Nanobody design against a Cetobacterium FMN-binding domain-containing protein

The site on this Cetobacterium FMN-binding domain-containing protein poses a mixed chemical problem. Its helical surface sets proline, alanine and isoleucine among long, positively charged lysine and arginine side chains, with a strand alongside. A binder has to cover the nonpolar groups while leaving the charges either paired or exposed to water.

Target sequence: MKKILIFSFLISTLTFSSESIGVGKDDKYGYEIKLKLEKDSNGKIKNIEILEDNTKKSISRKALPKLIAEAKIKNSADIDSIAGATYTSDVFKKALKAALENTK

Starting nanobody: QVQLVESGGGLVQAGDSLRLSCAASGRTSSNYYMGWFRQALGKEREFVAVIFWIGDVTYYTDSVKGRFTISRDNAKNTVYLQMNSLKPEDTAVYYCARGNPRWPEDYEDPEEYDYWGQGTQVTVSS

The predicted pose of the binder on its target:
Amino acid sequence: MKKILIFSFLISTLTFSSESIGVGKDDKYGYEIKLKLEKDSNGKIKNIEILEDNTKKSISRKALPKLIAEAKIKNSADIDSIAGATYTSDVFKKALKAALENTK
Amino acid sequence: QVQLVESGGGLVQAGDSLRLSCAASGRTSSNYYMGWFRQALGKEREFVAVIFWIGDVTYYTDSVKGRFTISRDNAKNTVYLQMNSLKPEDTAVYYCARGNPRWPEDYEDPEEYDYWGQGTQVTVSS
Repeated sequence: MKKILIFSFLISTLTFSSESIGVGKDDKYGYEIKLKLEKDSNGKIKNIEILEDNTKKSISRKALPKLIAEAKIKNSADIDSIAGATYTSDVFKKALKAALENTK
Repeated sequence: QVQLVESGGGLVQAGDSLRLSCAASGRTSSNYYMGWFRQALGKEREFVAVIFWIGDVTYYTDSVKGRFTISRDNAKNTVYLQMNSLKPEDTAVYYCARGNPRWPEDYEDPEEYDYWGQGTQVTVSS
């Protein structure tokens, strides 16, 4: 009986990840972060990829891992800023908020 | 004490794939990070990739983005480096490293890592 083949086609349409782009920019220094947000089929943040980041690299290396981890855990852009990285934190949160709004 | 043992190195041809493993003995806390570094003959040890346990956040040096993937298996206390589309410039001794349980100031800096493996040679012929 080949009924499994028919169900295989139906299963392939049931789960999708979504992707969106978010850009955040500050007005004072022209800092900008562009990120790609991927959500799983349950709407949870699966991955955040930094596409462009013109902030200071030493500050980003310190702050972005923690910011990304917190955003994934909270499933939200409403996360704490990192001490000593206020501009990077703010620009990241704006970018993530924009990306999240693009998938709602 | 933490020990790190790399495996999976070898001699391959350009375009081949190779998977490195780093088995860690001992466990400190839930907030740590593990990375891969490499050192080509006559060069400084350089950052390749890192994975943070909290959030499974990953970063790669630019020359390996899209080709290399770092991943982990918590049940085995093991980190992997999947290396695809290998190039002769990827030839190096590959080291795995484990960092302090707190967030690093710079995950690309070898001084942020407290424990190191002995290394495994990867040689990519043209």

All structures and outcomes here are computed predictions, and none comes from an experiment. Residues are numbered sequentially along each chain, without an antibody numbering scheme. Each mutant is made from the template, the best design so far, which is initially the starting nanobody.

I54W/V57L enlarges two CDR2 residues: I54 grazes target A69 and I73, and V57 rests against target I68 and A69. Predicted binding is greatly reduced. The mutant has no reliable placement, possibly because of crowding, though neither mutation can be singled out.

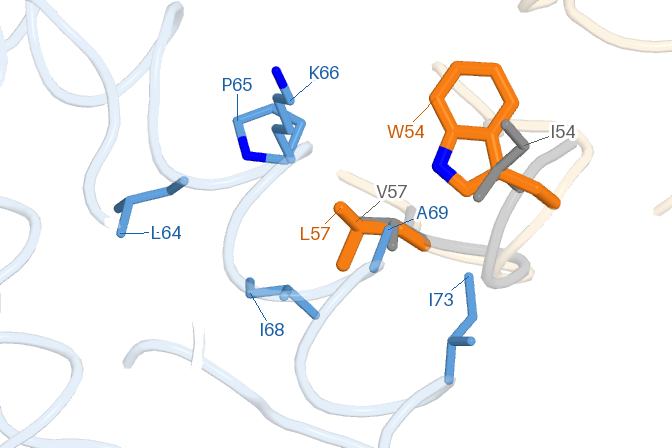
I54W/V57L is overlaid on the template pose near target I68, A69 and I73, with old side chains gray, new ones orange and target residues blue. The close-ups each come from a single predicted structure, whose polar contacts are dashed; the text follows the consensus of the predictions, so the two can differ.

W103Y changes the CDR3 tryptophan that covers target P65, K66 and A69. The modelled interface deteriorates sharply, leaving no dependable pose. A single ring probably cannot span the patch that the larger indole covers.

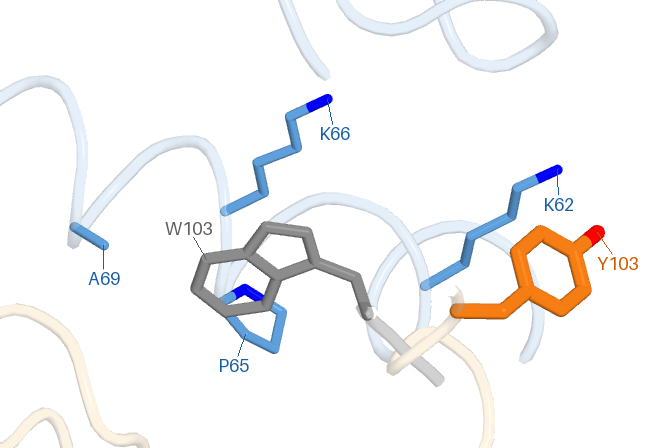
W103Y is overlaid on the template pose beside target P65, K66 and A69.

I54W/E105Q enlarges the peripheral I54 and neutralizes E105, which forms a salt bridge with target K62. The pair is expected to reduce affinity greatly. No convincing complex emerges; losing the charge pair may contribute, but so may the tryptophan.

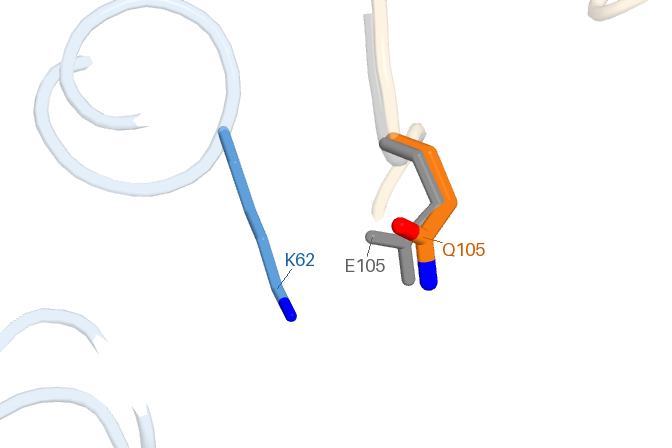
E105Q is overlaid on the template pose beside target K62.

G55F adds a ring to a CDR2 glycine whose backbone hydrogen bonds to target K72. This is predicted to weaken binding severely. The pose becomes uncertain, perhaps because the loop needs glycine's small size or backbone freedom.

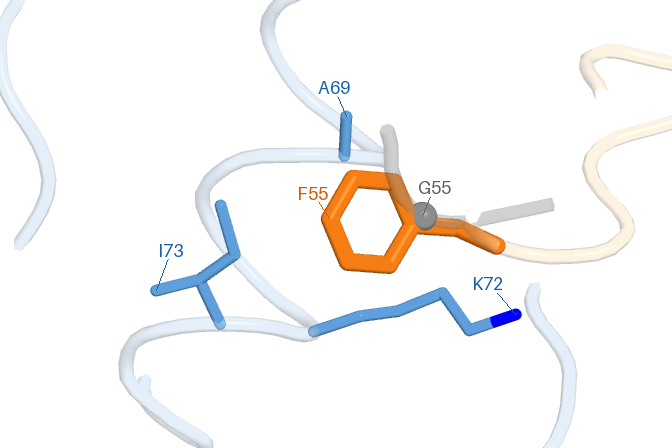
G55F is shown with target A69, K72 and I73.

F52Y adds a hydroxyl to the CDR2 ring lying against target P65. Predicted binding falls steeply, with no clear docking arrangement. The hydroxyl may be hard to accommodate at this nonpolar contact.

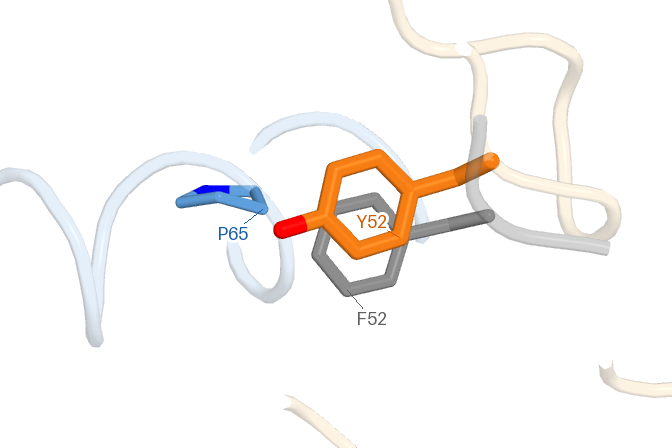
F52Y is shown with target P65.

Y107L replaces the CDR3 tyrosine that contacts target R61 and P65. The modelled interface deteriorates badly and the binder cannot be placed with confidence. Flat aromatic faces often suit arginine and proline, and leucine may be unable to cover both.

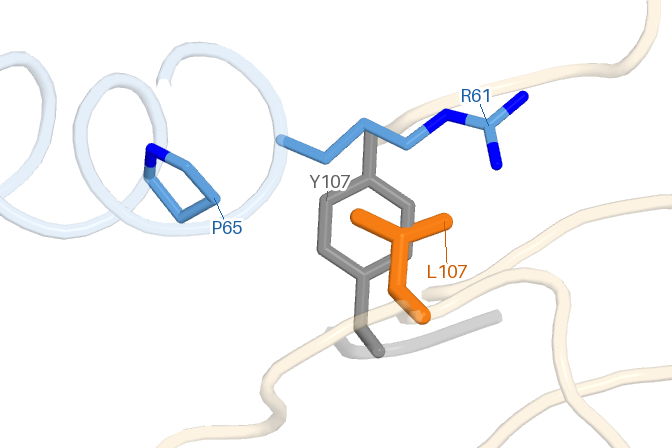
Y107L is shown with target R61 and P65.

P104T/Y107A removes the same ring along with a CDR3 proline that brushes target K62. Predicted binding is again much reduced. There is no trustworthy pose to inspect, but the result is consistent with a need for the tyrosine, and losing proline may also loosen the loop.

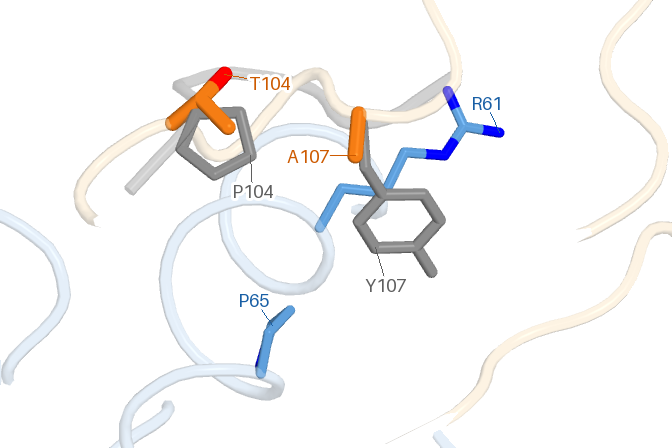
P104T/Y107A is overlaid on the template pose near target R61 and P65.

F52Y/Y107D alters two rings that meet target P65, putting an acid where Y107 also meets target R61. The combination is expected to reduce affinity, though less severely than F52Y alone. In a shifted pose, Y52 still touches P65 and D107 forms a salt bridge with R61. Binder V57 trades target A69 for P65, binder Y59 trades P65 for R61, and binder W103 trades A69 for K62. The new charge pair may partly compensate for poorer nonpolar coverage.

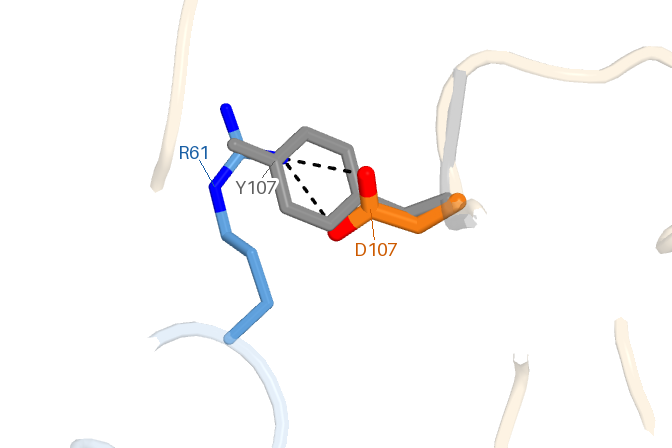
Y107D is shown beside target R61, with the template overlaid on the new pose.

Y59L puts a smaller, aliphatic side chain in place of a CDR2 tyrosine that sits against target P65. Predicted binding is greatly improved, and this mutant becomes the template. L59 reaches both P65 and I68 of the target, while the binder's framework residue K65 gains a hydrogen bond to the backbone of target I50. Leucine probably fits the helix better, letting the framework approach the strand.

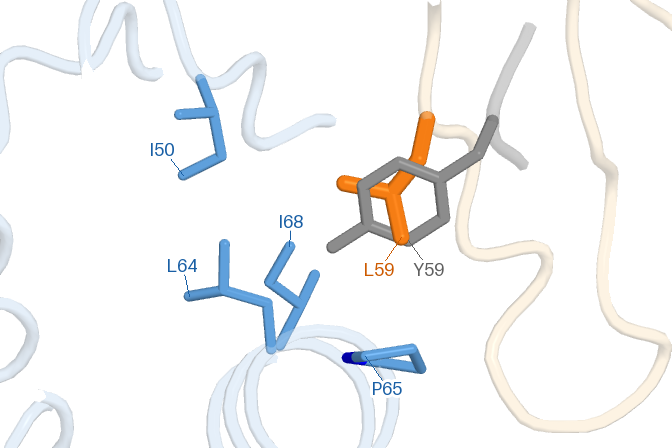
Y59L is shown with target I50, L64, P65 and I68.

W103F/D106E shrinks the ring over target P65, K66 and A69 and lengthens the CDR3 acid paired with target R61. Against the new template, this is predicted to weaken binding greatly. No reliable pose results. As with W103Y, a smaller ring may cover too little, although the longer acid could share the blame.

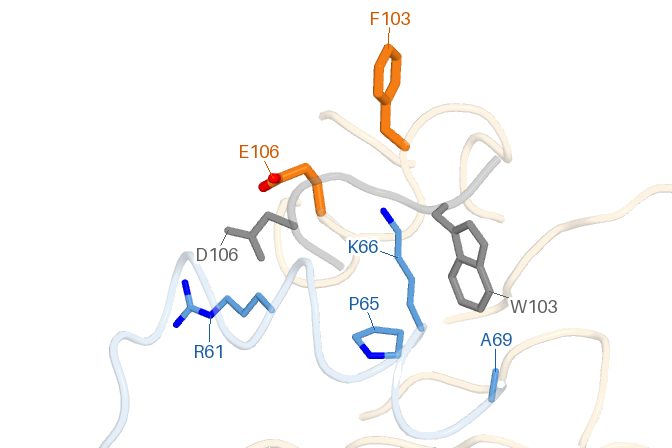
W103F/D106E is overlaid on the template pose near target R61, P65, K66 and A69.

E108Y/E111S removes two CDR3 acids: E108 forms a salt bridge with target R61, whereas E111 has no lasting target contact. The modelled interface improves, and both mutations join Y59L in the template. Y108 lies against R61 without the salt bridge, and S111 makes no steady contact. Since binder D106 already pairs with that arginine, a ring may be more useful than a second acid, but the two mutations are not tested separately.

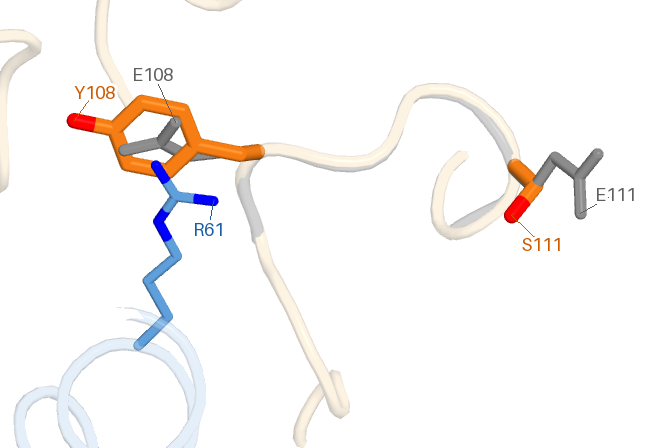
E108Y/E111S is shown near target R61, with the previous template overlaid on the new pose.

L59I/D106Y changes the branching of the leucine on target P65 and replaces the acid paired with target R61. Expected affinity drops sharply, and the binder's position is unresolved. Losing the remaining salt bridge to R61 is a plausible cause, as is a poorer fit of isoleucine.

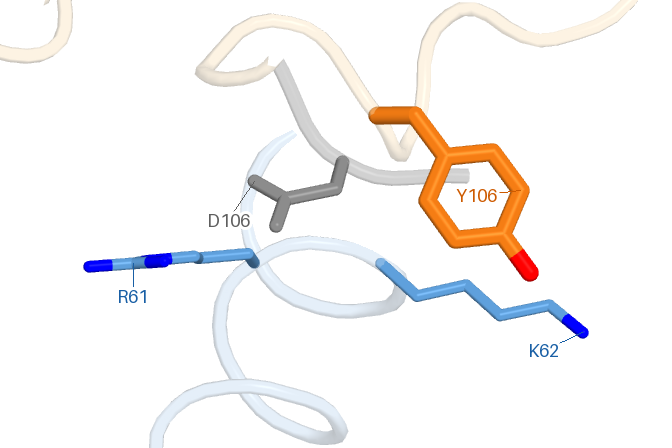
D106Y is overlaid on the template pose beside target R61 and K62.

D56G strips the side chain from a CDR2 residue that only skims target K72. Predicted binding is essentially unchanged, so the template keeps D56. G56 makes a backbone hydrogen bond to K72, suggesting that the main chain matters more here than the carboxylate.

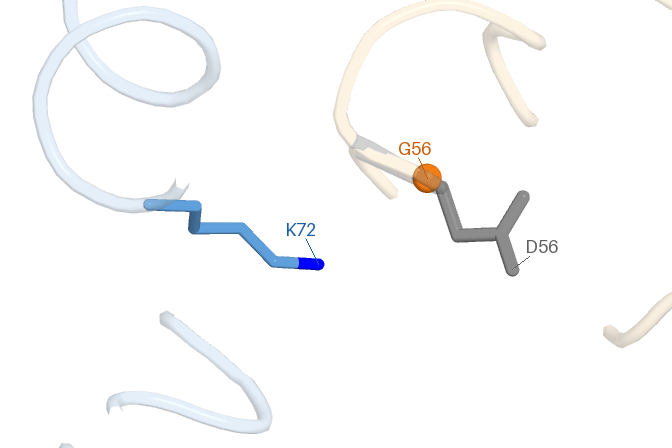
D56G is shown with target K72.

F52L/Y107W removes one aromatic ring from target P65 and enlarges the ring spanning target R61 and P65. The modelled interface deteriorates severely, yielding no credible pose. Aromatic character alone may be insufficient at position 107, though F52L could also account for the loss.

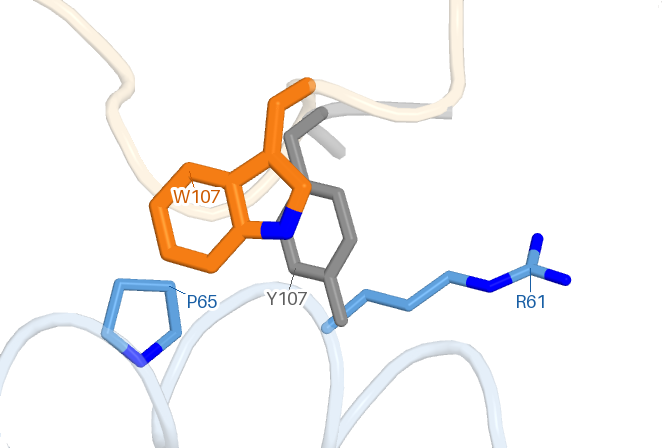
Y107W is overlaid on the template pose beside target R61 and P65.

I54Y/Y107R adds bulk near target A69 and I73 and puts a positive charge in place of the tyrosine on target R61 and P65. Predicted binding is reduced by a wide margin. With the pose in doubt, repulsion from R61 and crowding at binder position 54 are both possible explanations.

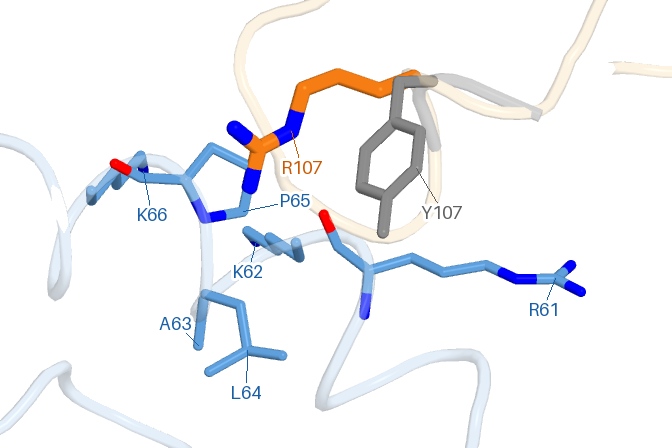
Y107R is overlaid on the template pose along target residues R61 to K66.

F52Y/Y107K combines the added hydroxyl near target P65 with a lysine replacing the ring on target R61 and P65. This is expected to reduce affinity substantially, and no well-defined complex is found. F52Y is damaging alone, and lysine, unlike aspartate, presumably offers no compensating attraction to R61.

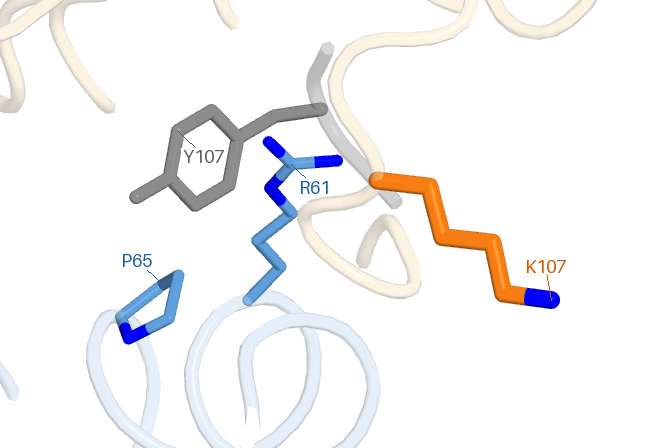
Y107K is overlaid on the template pose beside target R61 and P65.

T58L/N100D changes a CDR2 threonine in slight contact with target N47 and I48, and a CDR3 asparagine with no persistent target contact. The pair is predicted to strengthen binding and is carried forward. L58 still only grazes the same residues and D100 gains no steady partner, so the contacts do not explain the improvement.

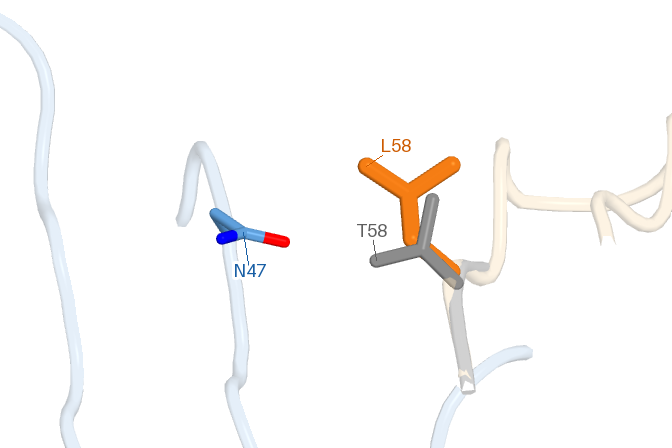
T58L is shown with target N47.

The best design overall carries T58L/Y59L/N100D/E108Y/E111S. Its predicted binding is far better than that of the starting nanobody, and its interface is modelled with confidence.

Final sequence: QVQLVESGGGLVQAGDSLRLSCAASGRTSSNYYMGWFRQALGKEREFVAVIFWIGDVLLYTDSVKGRFTISRDNAKNTVYLQMNSLKPEDTAVYYCARGDPRWPEDYYDPSEYDYWGQGTQVTVSS

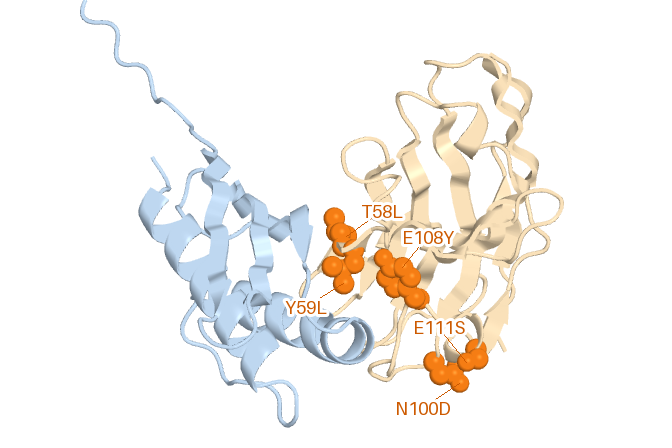
The final complex is shown with the target pale blue, the binder pale orange and the side chains that differ from the start as orange spheres.

The predictions favor a binder that surrounds target P65 with closely fitted nonpolar surfaces, supplied here by F52, L59, W103 and Y107, with V57 covering target I68 and A69. Single mutations give the firmest preferences: leucine over tyrosine at binder position 59, phenylalanine over tyrosine at 52, tryptophan over tyrosine at 103, tyrosine over leucine at 107, and glycine over phenylalanine at 55.

Around that core, the favored design pairs its acids E105 and D106 with target K62 and R61, respectively, and lays Y108 against R61. The backbones of binder G55 and D56 hydrogen bond to target K72, and binder K65 reaches the target strand at I50. Binder L58 with D100, and Y108 with S111, are supported only as pairs.

The predictions argue against bulk at binder position 55, a smaller ring at 103 and every tested replacement of F52 or Y107. Large aromatics at 54 and changes to the acids at 105 and 106 also call for caution, although that evidence comes only from combined mutations.